# Antibody Substitutions at a Siphonobacter Nuclease Interface

Target, a Siphonobacter nuclease (possibly a single domain): MAARLASNLLIENLKQEVNGLLYTSESDAPFEVNALPEWQEETPPEAEALRTLLGLEADVPVKIQKIESFFRPLLKTYDWFGEEENQTVERYQQLKSFVATQLTKPQVYRVGEVEIDIYIVGQSVDGPWVSLKTKATETE

Starting antibody Fv, with heavy (HC) and light (LC) chains each numbered sequentially: VH: QVQLVQSGAEVKKPGASVKVSCKASGYTFTNYSIVWVRQAPGQGLEWMGDLYPKSGNTFYSENFKGRVTMTRDTSTSTVYMELSSLRSEDTAVYYCARNDLLIDGFSHWGQGTLVTVSS VL: DIQMTQSPSSLSASVGDRVTITCQASQDIDDAVSWYQQKPGKAPKLLIYYADELEDGVPSRFSGSGSGQDYTLTISSLQPEDFATYYCLQYLIQSATFGQGTKLEIK

All structures and binding outcomes here are computed predictions, not measurements.

## Step 1: LC I93T/Q94P

In CDR-L3, LC Ile93 lay against target Ile67, Glu68, Lys96 and Ala100, and its backbone hydrogen-bonded to Glu68. LC Gln94 hydrogen-bonded to the target backbone at Ala100 and Leu103. When I93T/Q94P was introduced, predicted binding declined sharply.

No reliable placement emerged. Threonine offers less nonpolar surface and proline restricts the backbone, so either could have been responsible.

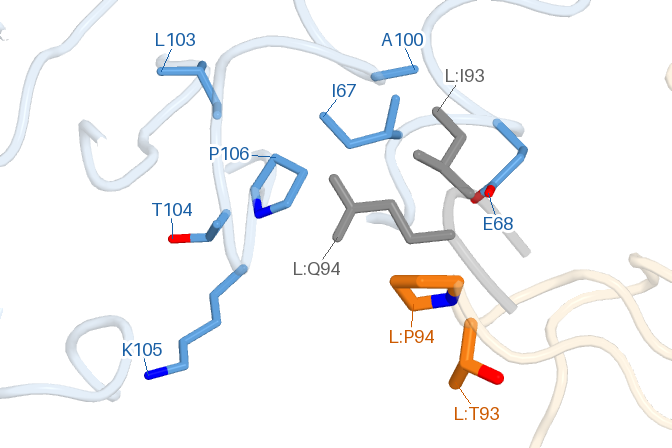
LC I93T/Q94P overlaid on the earlier pose near target Ile67, Glu68 and Ala100, with old side chains gray, new ones orange and target residues blue. In every panel, a dashed line is a polar contact in that particular model; the text counts only contacts that most of the models share.

## Step 2: HC D104H

HC Asp104, in CDR-H3, touched target Glu68 and formed a salt bridge with target Lys96. With D104H, modelled binding went down steeply.

The complex became uncertain. Histidine is bulkier and lacks the negative charge, which suggests that pairing with the lysine mattered.

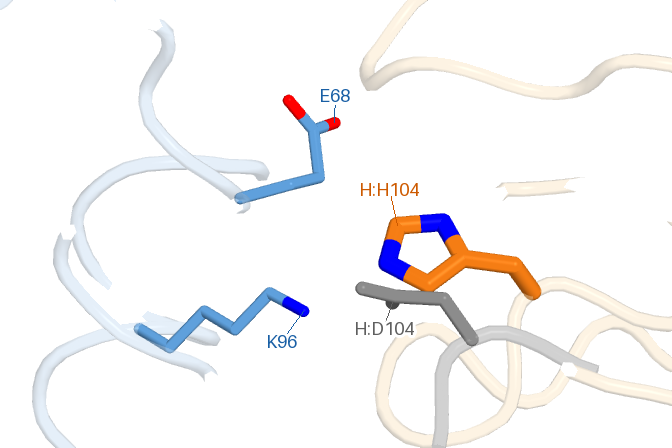
HC D104H beside target Glu68 and Lys96.

## Step 3: HC N57D

HC Asn57, in CDR-H2, rested on target Thr101 and hydrogen-bonded to its backbone. The N57D variant's expected affinity was roughly maintained, and the working design stayed unchanged.

Aspartate still touched Thr101 but hydrogen-bonded to target Gln102 instead. LC Asp30 gained contact with target Lys66, while LC Asp31 lost its salt bridge to target Arg72. The exchanges apparently balanced.

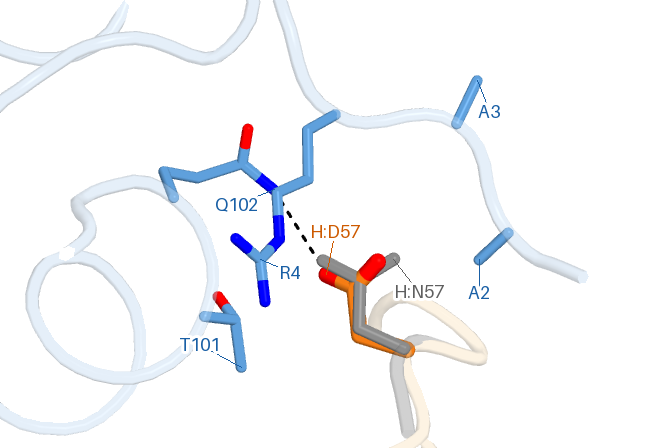
HC N57D near target Thr101 and Gln102.

## Step 4: HC Y52S

HC Tyr52, in CDR-H2, covered target Ala100 and Thr101. Following Y52S, computed binding was greatly reduced.

No dependable binding mode was found. Serine retains a hydroxyl but probably cannot reach across the helical surface that the ring covered.

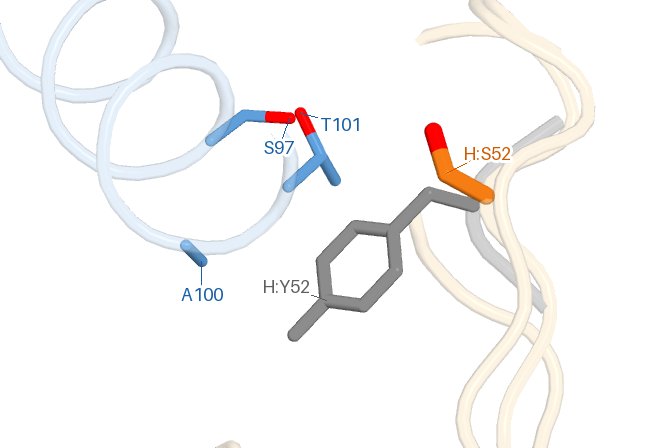
HC Y52S overlaid on the earlier pose near target Ser97, Ala100 and Thr101.

## Step 5: HC N57K/L102G

HC Asn57 bonded to the backbone of target Thr101, while HC Leu102, in CDR-H3, contacted target Leu75 and Gln93. For N57K/L102G, the affinity prediction pointed far downward.

The antibody's position was unresolved. Glycine removes the packing side chain, and lysine may be repelled by nearby target Arg4, but their effects could not be separated.

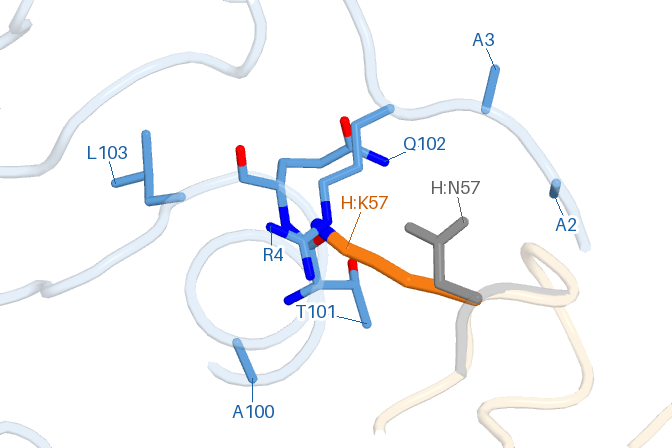
HC N57K overlaid on the earlier pose near target Arg4 and Thr101.

## Step 6: HC Y52P

This substitution also replaced the HC Tyr52 ring lying over target Ala100 and Thr101. When proline was introduced, predicted binding fell heavily.

Again no trustworthy complex formed. Proline may distort the loop, but the similar result with serine makes loss of the ring the simpler explanation.

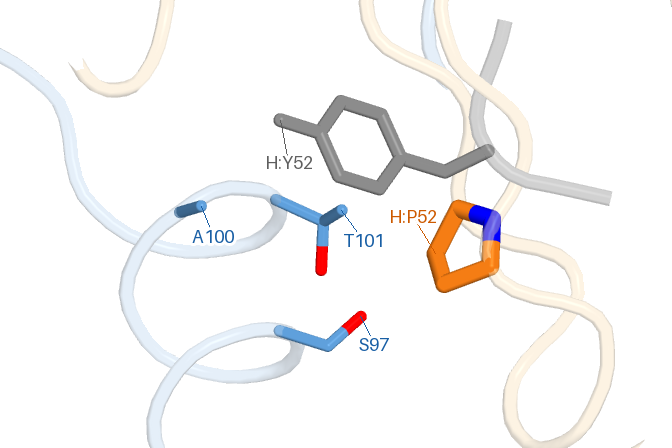
HC Y52P near target Ser97, Ala100 and Thr101.

## Step 7: HC L101N/LC I93T

HC Leu101, in CDR-H3, touched target Ser97 and bonded through its backbone to target Lys96. LC Ile93 occupied the patch around target Ile67. With L101N/I93T, modelled binding dropped a long way.

The model gave no credible arrangement. Both substitutions made nonpolar positions polar. I93T also appeared in step 1, making it a suspect, although it was never tested alone.

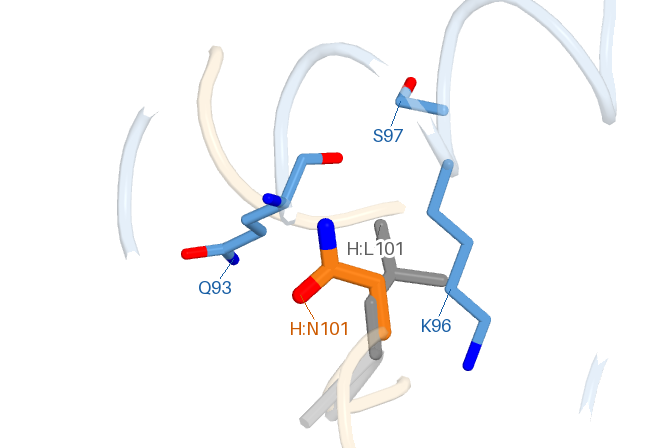
HC L101N overlaid on the earlier pose near target Gln93, Lys96 and Ser97.

## Step 8: HC N57D/LC Y50Q

HC Asn57 contacted target Thr101, and LC Tyr50, in CDR-L2, lay against target Arg72. The N57D/Y50Q variant's expected affinity decreased markedly.

Its orientation could not be established. Because N57D alone was tolerated, Y50Q was the likely cause. An aromatic ring can stack against arginine's flat, charged group in a way glutamine poorly reproduces.

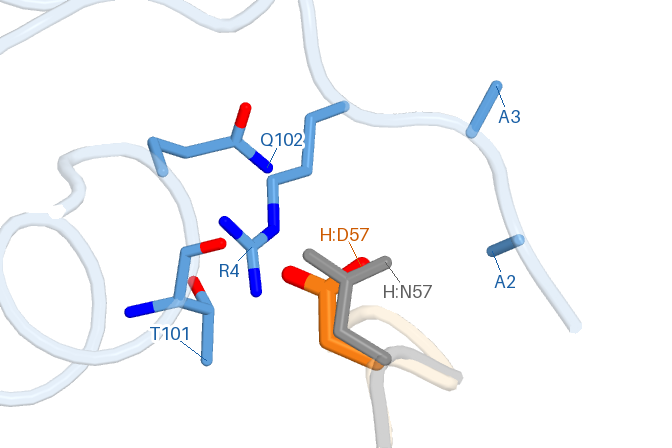
HC N57D overlaid on the earlier pose near target Thr101 and Gln102.

## Step 9: HC N31R

HC Asn31, in CDR-H1, only grazed target Gln93. Following N31R, computed binding was essentially unaltered, and the substitution was not kept.

Arginine formed a salt bridge with target Glu90 and a backbone hydrogen bond to Gln93. The cost of desolvating and ordering a long, charged side chain may have cancelled these gains.

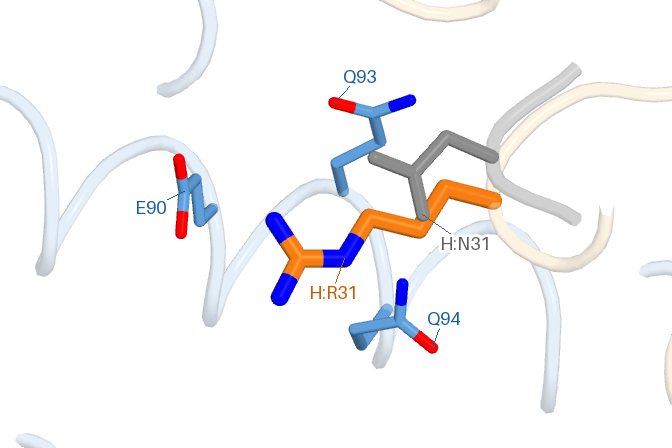
HC N31R near target Glu90 and Gln93.

## Step 10: HC N31Y/F59L

HC Asn31 sat at the edge of target Gln93, while HC Phe59, in CDR-H2, spanned target Arg4, Ala100 and Thr101. For N31Y/F59L, the affinity prediction moved down.

The tyrosine touched and hydrogen-bonded to target Glu90, but the leucine no longer reached Arg4. HC Tyr52 shifted from target Ala100 to Ser97, and the LC Asp31 salt bridge disappeared. Losing the ring beside Arg4 was a plausible, though unisolated, cause.

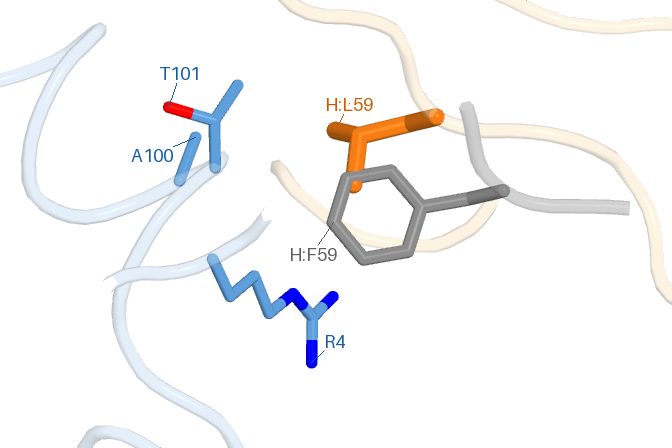
HC F59L near target Arg4, Ala100 and Thr101.

## Step 11: HC S55N/L101P

HC Ser55, in CDR-H2, brushed target Ala2 and Thr101. HC Leu101 touched target Ser97 and bonded through its backbone to Lys96. When S55N/L101P was introduced, predicted binding improved, making this the working design.

Asparagine hydrogen-bonded to Thr101. Proline preserved the Lys96 bond and met target Gln93, which HC Leu102 released. LC Asp31 lost its salt bridge to target Arg72, while the LC Asp30 backbone bonded to that arginine. Longer polar reach, a stiffer CDR-H3, or both may have helped.

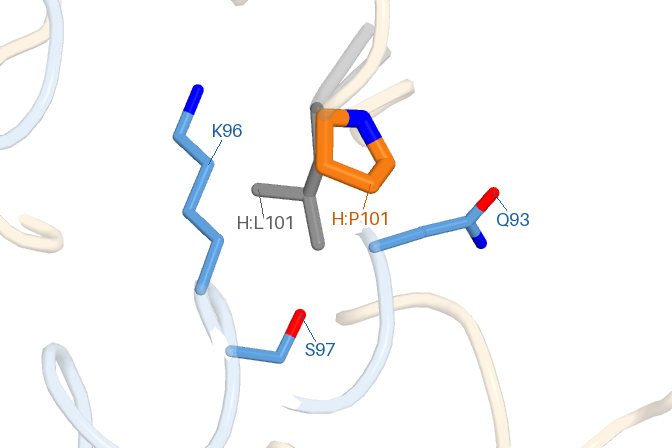
HC L101P near target Gln93, Lys96 and Ser97.

## Step 12: LC A32I

LC Ala32, in CDR-L1, had no consistent target contact. With A32I, modelled binding went up, and the substitution was carried forward.

Isoleucine reached target Lys66 and Glu68, although the LC Asp30 bond to target Arg72 was lost. It probably filled empty space, since even charged residues offer nonpolar stems for packing.

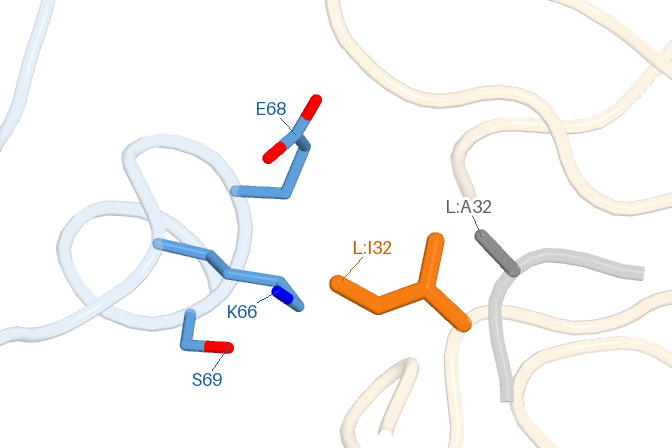
LC A32I near target Lys66, Glu68 and Ser69.

## Step 13: HC Y32W/N55I

HC Tyr32, in CDR-H1, lightly touched target Gln93, and HC Asn55 hydrogen-bonded to target Thr101. The Y32W/N55I variant's expected affinity decreased, so it was set aside.

Neither new residue held a stable contact. Isoleucine cannot supply asparagine's side-chain hydrogen bond, which fits the decline, though tryptophan may also have contributed.

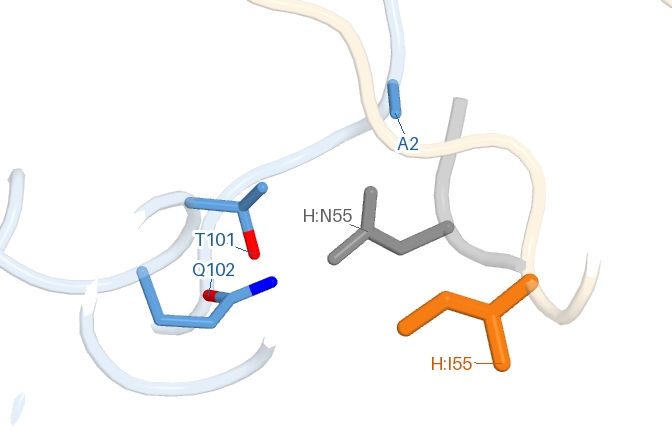
HC N55I near target Ala2, Thr101 and Gln102.

## Step 14: HC F59L/LC Y91W

HC Phe59 now rested on target Arg4 and Thr101, while LC Tyr91, in CDR-L3, skimmed target Glu68. Following F59L/Y91W, computed binding was severely reduced.

Leucine made only glancing contacts, and tryptophan gained no closer hold. HC Asn55 lost its Thr101 bond, although LC Gln94 reached target Pro106. As in step 10, the phenylalanine seemed valuable, but tryptophan's bulk could have added strain.

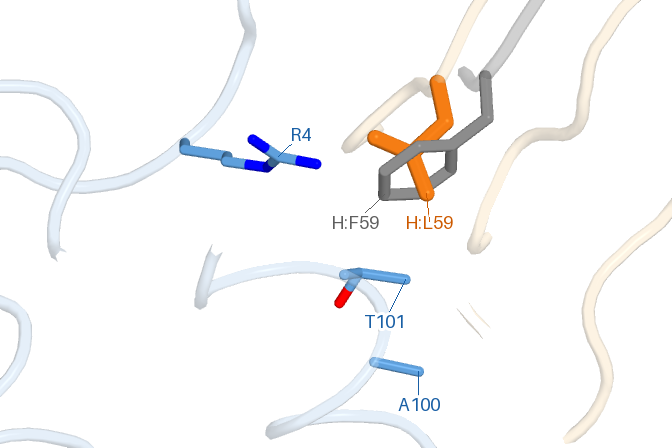
HC F59L near target Arg4, Ala100 and Thr101.

## Step 15: HC T58Q/LC Q94N

HC Thr58, in CDR-H2, had marginal contact with target Arg4. LC Gln94 bonded to the target backbone at Ala100 and Leu103. For T58Q/Q94N, the affinity prediction moved up, and both entered the working design.

Both new side chains met the target only faintly, and the Gln94 bonds vanished. HC Tyr32 settled onto target Gln93 and HC Leu102 onto target Lys76, while HC Asp104 approached the like-charged target Glu68. These contacts did not clearly explain the gain.

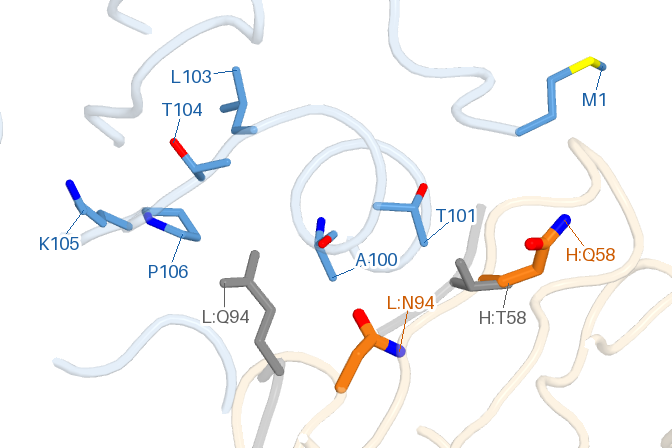
HC T58Q/LC Q94N near target Met1, Ala100, Thr101 and Leu103.

## Step 16: HC L102K

HC Leu102 lay against target Leu75 and Lys76. When L102K was introduced, predicted binding improved, and the substitution was retained.

Lysine kept the Leu75 contact, formed a salt bridge with target Glu90 and hydrogen-bonded to target Gln93. HC Asn31 lost a bond to Glu90, and HC Asp104 no longer crowded the charge of target Glu68. Lysine probably suited this mixed surface by combining a nonpolar stem with a charged tip.

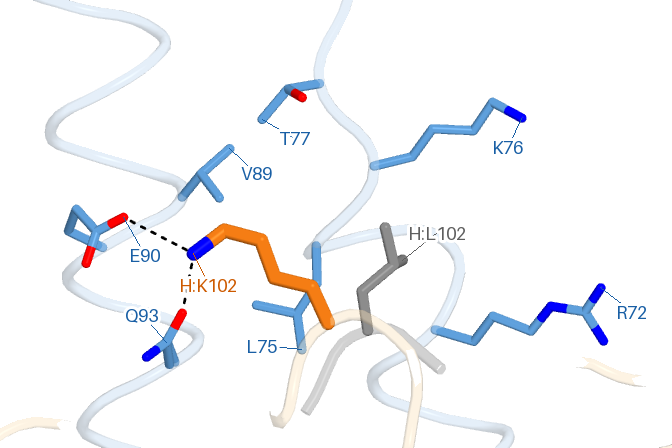
HC L102K near target Leu75, Glu90 and Gln93.

## What the predictions favor

The best design carried HC S55N/T58Q/L101P/L102K and LC A32I/Q94N. Its modelled interface was well defined, and its predicted binding far exceeded the starting design's.

Final sequence: VH: QVQLVQSGAEVKKPGASVKVSCKASGYTFTNYSIVWVRQAPGQGLEWMGDLYPKNGNQFYSENFKGRVTMTRDTSTSTVYMELSSLRSEDTAVYYCARNDPKIDGFSHWGQGTLVTVSS VL: DIQMTQSPSSLSASVGDRVTITCQASQDIDDIVSWYQQKPGKAPKLLIYYADELEDGVPSRFSGSGSGQDYTLTISSLQPEDFATYYCLQYLINSATFGQGTKLEIK

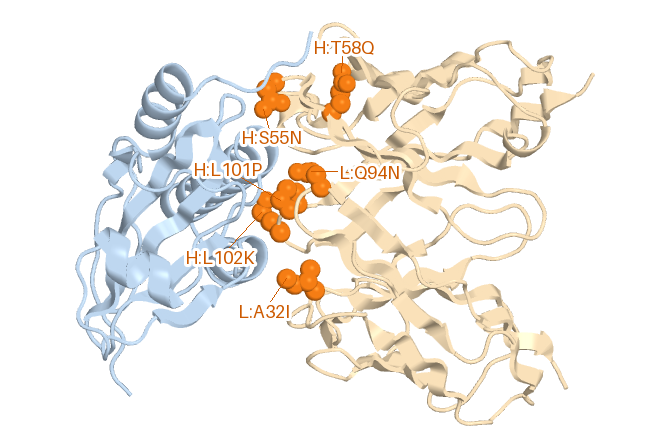
The final complex, with the target pale blue, the antibody pale orange and substituted side chains as orange spheres.

Along the target helix from Gln93 to Thr101, the predictions favor an aromatic ring at HC 52 and an acid at HC 104 facing Lys96. They also favor lysine at HC 102, spanning target Leu75 and Glu90, and isoleucine at LC 32 beside target Glu68.

Paired substitutions give less certain support for aromatic residues at HC 59 and LC 50, against target Arg4 and Arg72, and for isoleucine at LC 93. The same caution applies to asparagine at HC 55 and proline at HC 101.

The predictions discourage removing those rings, losing the HC 104 charge or making LC 93 small and polar. Not every polar contact appears valuable: a new salt bridge from HC 31 brought no computed gain, and the LC Gln94 hydrogen bonds were dispensable.